The surface this binder covers is a patch of helices and loops, with a little strand, on an Immunity MXAN-0049 protein domain-containing protein from Chryseobacterium. It offers a mixture of aromatic, aliphatic and charged side chains.

The target sequence: MTYLIENNINMIKFFEITYSVDEKISGCESQINNFFEKSNLTKQVIDLYQDNMKNTFIDDQIINLHNFSMDKKSKLTDILSSDYLKLDGFFISKKLREIIEKTIVYKFKILDTTLYKKGEKIVNYFFFNVINTDNIDYKKSSFRVDASLVNWRDGGREIEINNEEELFSKAWEVIMDDPTMKILPKKAILKEYVDIIKFANSSSIYCSEHLKKKIEEEKLTGVVFEETDIEFYLDQ

The binder is a nanobody, numbered sequentially along its chain, and starts as: QVQLVETGGGLVQPGGSLRLSCTASGFFFPIRAMTWYRQAPGKQRELVAVIMSDGDKTNYTDSVRGRFTISRDNTKNMVYLQMNSLKPEDTAVYYCNVNGRKSWGQGTQVTVSS

Predicted structure:
Amino acid sequence: MTYLIENNINMIKFFEITYSVDEKISGCESQINNFFEKSNLTKQVIDLYQDNMKNTFIDDQIINLHNFSMDKKSKLTDILSSDYLKLDGFFISKKLREIIEKTIVYKFKILDTTLYKKGEKIVNYFFFNVINTDNIDYKKSSFRVDASLVNWRDGGREIEINNEEELFSKAWEVIMDDPTMKILPKKAILKEYVDIIKFANSSSIYCSEHLKKKIEEEKLTGVVFEETDIEFYLDQ
Amino acid sequence: QVQLVETGGGLVQPGGSLRLSCTASGFFFPIRAMTWYRQAPGKQRELVAVIMSDGDKTNYTDSVRGRFTISRDNTKNMVYLQMNSLKPEDTAVYYCNVNGRKSWGQGTQVTVSS
């Protein structure tokens, strides 16, 4: 008699990690909601965005994420909401930074930042930038297209993706139908263990159950974990 | 919060040209992909063109490729649609949008008729 079902020996439990949208916790819809002074900041944000898109870092440039404004109603949480900016990463507290620095993250940057609330400087916050990764075994993984992030867990059409170059070229085809569509793994086969991962063509960040538990032990605020339909496995 | 205002529509003869403009506010425009859609009477809204944040990567639906050009000015938070060689089939209300937004502005009417 064959065992029914899941042998979870190689399965790794991951959650989407994000900021809180509960205004009782955050104080407002978007805690980071503008530039404080715009002169060089526009260029720095654009350079960071382009660096994320290329999965590269140009050594002779220094990216400084200074002079962001917080909403006057905002509360100081360990992840700050920043929907205004839509960058690949989070504004995080020093406390969360210290937890993340003790974890296994494939490629990331921690950038200094300066925040202002009602004209007063807010210290000990950083931008945690997660760079695209090649830690996924494309040939062993499977992928889906979703017309909406809300519908992701209900299953979009499956699409064959054999490597990163094919992912980008097919993402262009998908964007032609609707710019809100994206390609994400259905089953993500990882080449090596990590506690934090991001996939190409998506700003969503996923953390291991191990990291989730460490964060929960520290009683941080404004950190939300959501179930995901993506199944994660470690390649043996 | 997010506002997208379309202008530049009008009545034009077949073979003519129009330039549509869209003014954006309420989000950090220079890192956002922008789109033009259109909706003809009795039809579903359809994608016309897309432009990525850096302005170099564009795509078009097949029926307008080679006739329409999408462009953007990240310093003015504007996106444009240059429409050449217009055909009666191009008659529609044209809308710009930013990725993920469910609501629509008033749009701008383009009418191509003799």

All structures here are computed, and every effect on binding is estimated from those models rather than measured. Each mutant is compared with the baseline, the best design so far.

The first mutant is G26→Y + F27→Y + D54→P, in the binder's CDR1 and CDR2. The starting design has no reliable pose, so the old residues have no known partners. Predicted binding is reduced. The pose remains uncertain, leaving no contacts to explain the result, and the swaps are dropped.

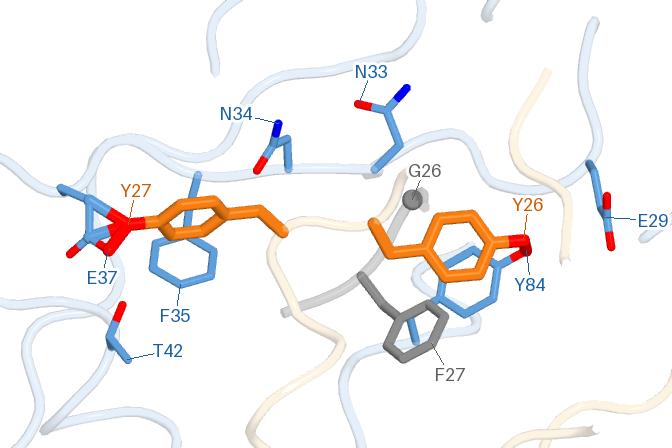
G26→Y and F27→Y near target N34, F35 and Y84, with the old binder overlaid on the new pose; old side chains are gray, new ones orange and target residues blue. These views use one predicted model apiece and draw its polar contacts as dashes; the discussion ignores those that don't recur across predictions.

T58→I + N59→I replaces two polar CDR2 residues, again without known partners, with branched hydrocarbons. The pair is predicted to be harmful. This model also fails to place the binder with confidence, so the cause is unclear and the starting design stays.

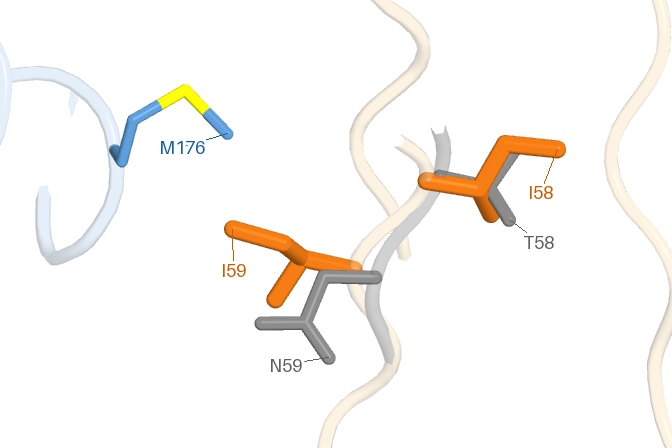
T58→I and N59→I near target M176, with the old binder overlaid on the new pose.

F27→L exchanges a CDR1 aromatic ring, whose contacts are likewise unknown, for a smaller aliphatic group. Predicted binding is improved, and this becomes the baseline. A credible pose now appears, in which L27 only grazes target Y84. So light a contact hardly explains the gain; perhaps leucine lets the rest of the loop settle against the target.

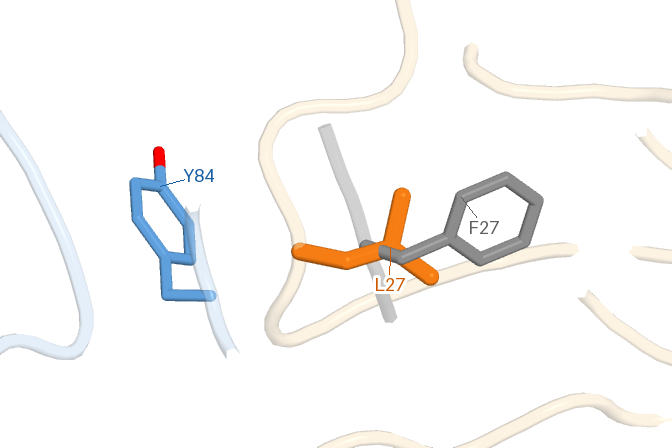
F27→L beside target Y84.

R32→W + A33→V + M52→S spans CDR1 and CDR2. In the baseline, binder R32 lies against target K86, A33 has no consistent partner, and M52 rests on target W172. Together the swaps are predicted to be helpful, and all are kept. W32 and S52 retain those partners, while V33 reaches target I175. Binder F28 gains target I46, although binder I31 loses target L87 and N59 loses target M176. Replacing a positive charge beside lysine with a broad ring may help, as may the extra packing from valine, but their effects cannot be separated.

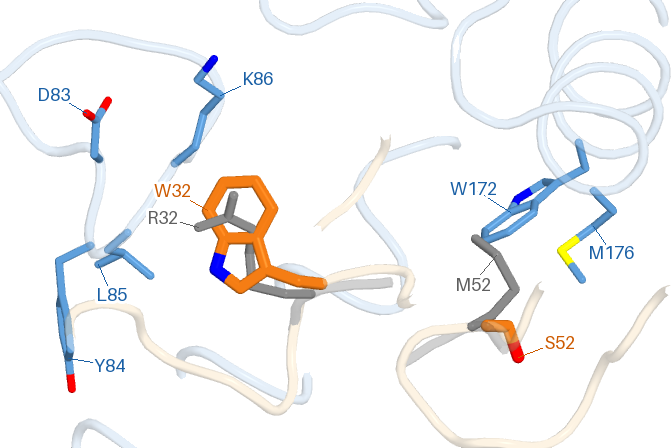
R32→W and M52→S with target K86, W172 and their neighbours.

S52→R puts a long, charged side chain where the binder's serine meets target W172. The result is reduced predicted binding, so serine stays. Arginine still lies against W172, and binder N59 even regains target M176. These contacts do not account for the loss, though confining a flexible, charged group here could be costly.

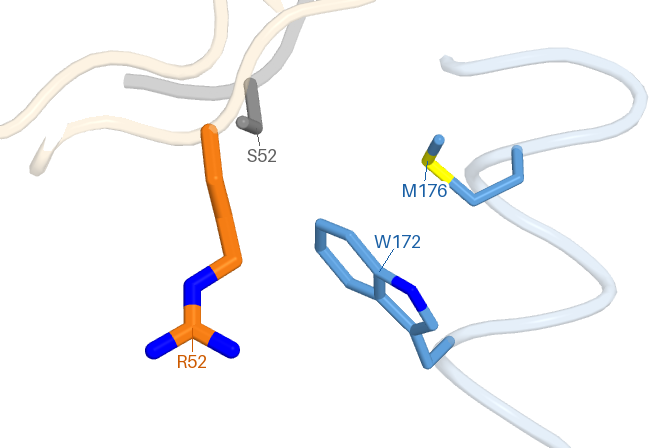
S52→R near target W172 and M176.

F28→Y adds a hydroxyl to a CDR1 ring that nestles among target F35, T42, V45, I46, Y84 and L85, with its backbone hydrogen-bonded to that of Y84. The swap is predicted to be harmful and is discarded. Tyrosine keeps the hydrogen bond and all the packing except that with I46. The pocket is largely nonpolar, so the hydroxyl probably gives up water without finding a partner in return.

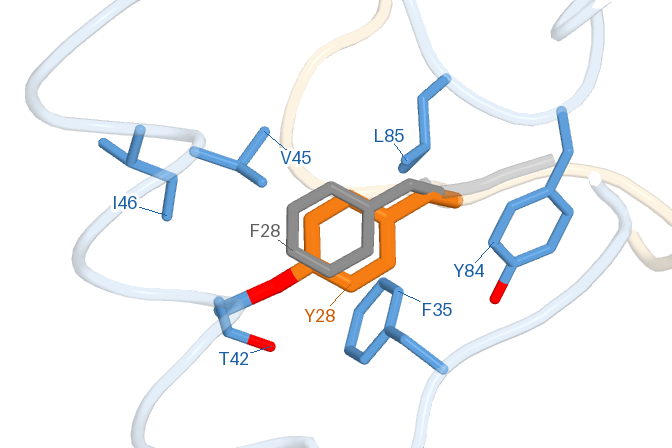
F28→Y among target F35, T42, V45, I46, Y84 and L85.

N99→Q lengthens a CDR3 side chain by one methylene; the asparagine only brushes target I175 and P179. Predicted binding is greatly improved, making this the new baseline. Q99 presses against P179 and hydrogen-bonds to its backbone, and binder R101 gains a hydrogen bond to the backbone of target D83. The extra length seems to bring the same amide within bonding distance, which may also steady the rest of CDR3.

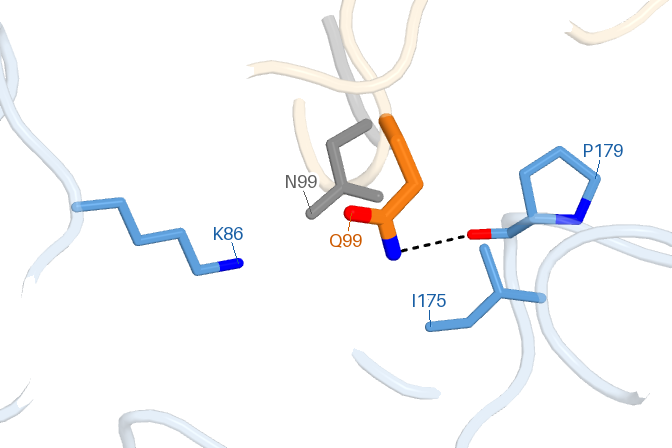
N99→Q with target K86, I175 and P179.

In L27→M + I31→V + S52→G, the binder's outgoing L27 skims target Y84, I31 contacts Y49, L85 and K86, and S52 sits against W172. Predicted binding is reduced, and none of the swaps is kept. M27 is as peripheral as leucine, V31 trades L85 for I46, and G52 makes only faint contact with W172 and M176. Trimming two side chains plausibly loosens the fit, though no single swap can be blamed.

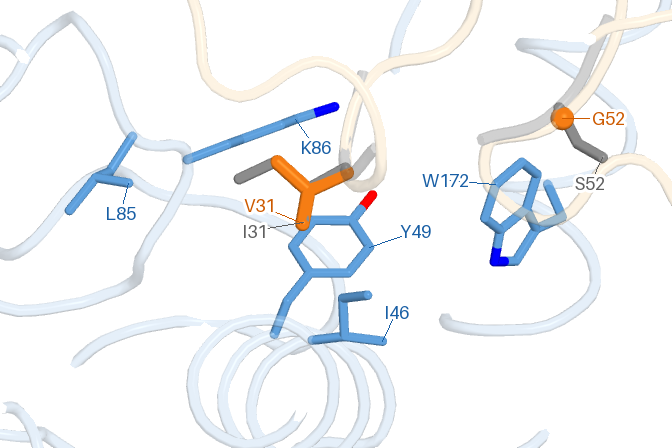
I31→V and S52→G with target I46, Y49, L85, K86 and W172.

S52→N + N59→D + R101→N alters CDR2 and CDR3. Binder S52 meets target W172, N59 lies against M176 and hydrogen-bonds to its backbone, and R101 bonds to the backbone of D83. This combination is predicted to be very harmful, and the baseline stands. No dependable pose remains. Aspartate lacks asparagine's side-chain hydrogen-bond donor and asparagine lacks arginine's reach, so both backbone links may be lost at once.

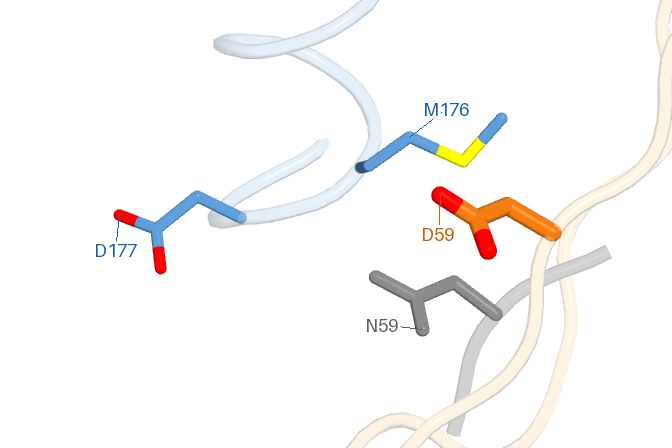
N59→D near target M176 and D177.

F28→M + W32→D + V33→M lies entirely in CDR1. Binder F28 occupies its nonpolar pocket, W32 covers target K86, and V33 by now touches target W172. Predicted binding is sharply reduced, so the mutant is set aside. The binder's placement becomes uncertain. Removing two aromatic rings likely takes away much of the loop's packing, but the individual costs are unknown.

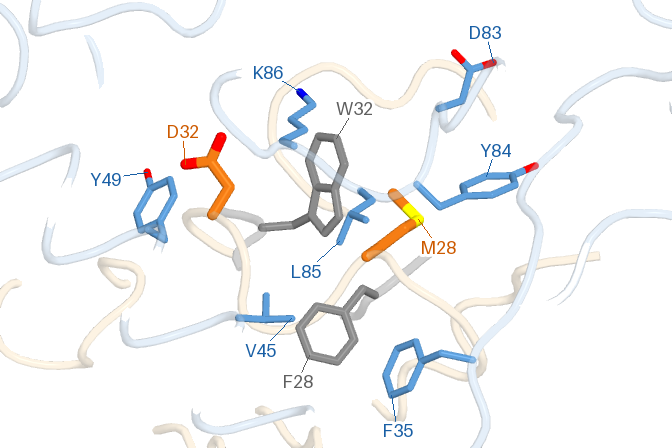
F28→M and W32→D with target F35, V45, Y84, L85 and K86.

I31→L + S53→P changes a CDR1 residue that contacts target Y49, L85 and K86, and a CDR2 residue that just reaches Y49. The pair is predicted to be helpful and is carried forward. L31 keeps Y49 and K86, exchanging L85 for V45 and I46, while P53 settles against target W172. Leucine's branching may suit the helix face better, and proline may both stiffen CDR2 and give tryptophan a nonpolar ring to lean on. Either or both could be responsible.

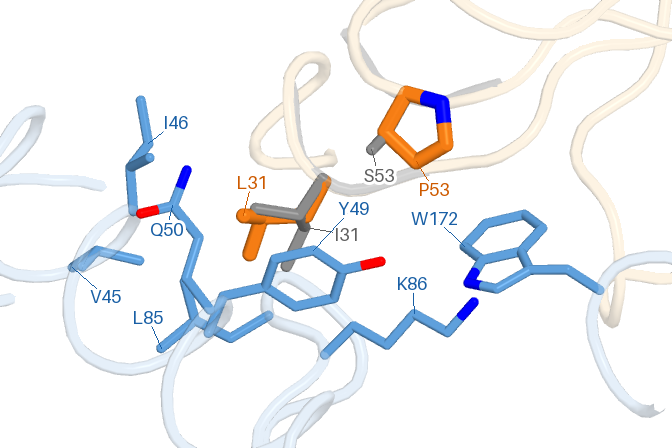
I31→L and S53→P with target V45, I46, Y49, K86 and W172.

L27→P places proline at a CDR1 position that has only a glancing contact with target Y84. It is predicted to be strongly harmful, and leucine stays. P27 meets target N34 and F35, and binder V2 picks up Y84. However, the binder loses F28's backbone hydrogen bond to Y84, R101's bond to D83 and S52's packing with W172. Proline's constrained backbone probably reshapes the loop and shifts the whole binder, showing how a residue with little contact can still matter.

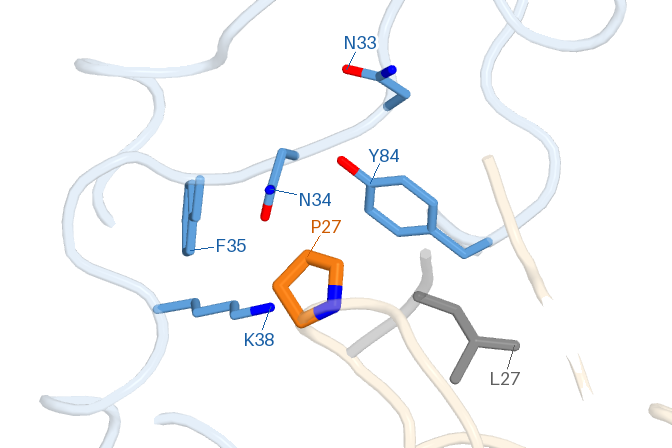
L27→P near target N34, F35 and Y84, with the old binder overlaid on the new pose.

R101→L replaces the CDR3 arginine that hydrogen-bonds to the backbone of target D83. Here predicted binding is reduced, and arginine is retained. L101 finds no lasting partner. Because this swap is made alone, it suggests that the position needs a long hydrogen-bond donor.

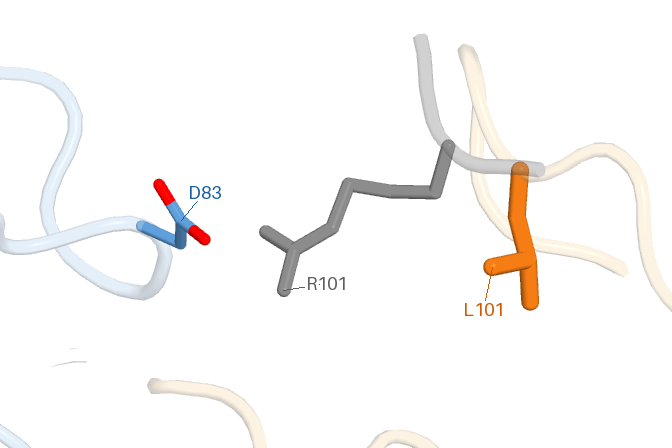
R101→L beside target D83.

W32→D + T35→Y changes the binder's tryptophan against target K86 and its threonine against target P179. Predicted binding is greatly reduced, and the baseline holds. The model no longer gives a trustworthy pose. Aspartate might seem a natural partner for lysine, but it offers little packing surface and target D83 is nearby; tyrosine may also crowd P179. Both mutants containing W32→D lose the pose, although neither tests it alone.

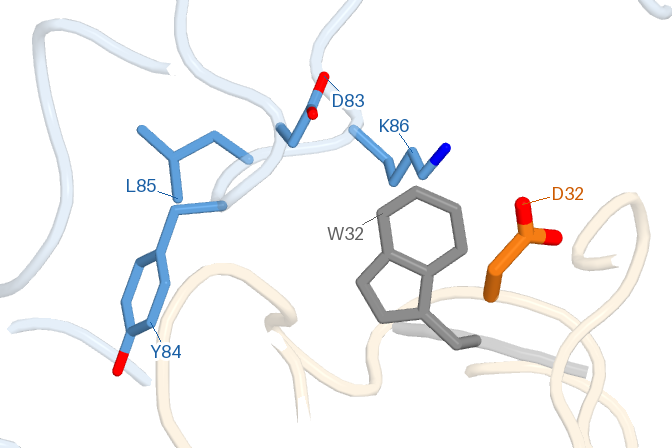
W32→D near target D83, Y84, L85 and K86.

The best design overall carries F27→L + I31→L + R32→W + A33→V + M52→S + S53→P + N99→Q. Its modelled interface is confident, and its predicted binding is greatly improved over the start.

Its sequence: QVQLVETGGGLVQPGGSLRLSCTASGLFFPLWVMTWYRQAPGKQRELVAVISPDGDKTNYTDSVRGRFTISRDNTKNMVYLQMNSLKPEDTAVYYCNVQGRKSWGQGTQVTVSS

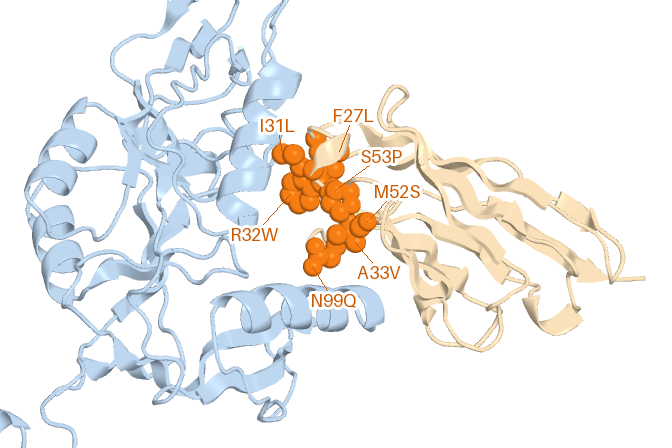
The final complex, with the target pale blue, the binder pale orange and side chains that differ from the start as orange spheres.

For this target, the predictions favor a nonpolar CDR1. Binder F28 fills the pocket of target F35, T42, V45, Y84 and L85, L31 meets the helix at V45, I46 and Y49, and W32 covers K86. Around target W172, they favor compact binder side chains: V33, S52 and P53. Binder V50 and K57 add packing at target M176, as T35 and framework L47 do at P179. Polar residues do best where they can reach the target's backbone, as binder N59 does at M176, Q99 at P179 and R101 at D83.

On the binder, the predictions argue against proline at 27, a hydroxyl on the ring at 28, arginine at 52, and losing the length of glutamine at 99 or the donor at 101. Aspartate at 32 or 59 is also suspect, though it is seen only alongside other swaps.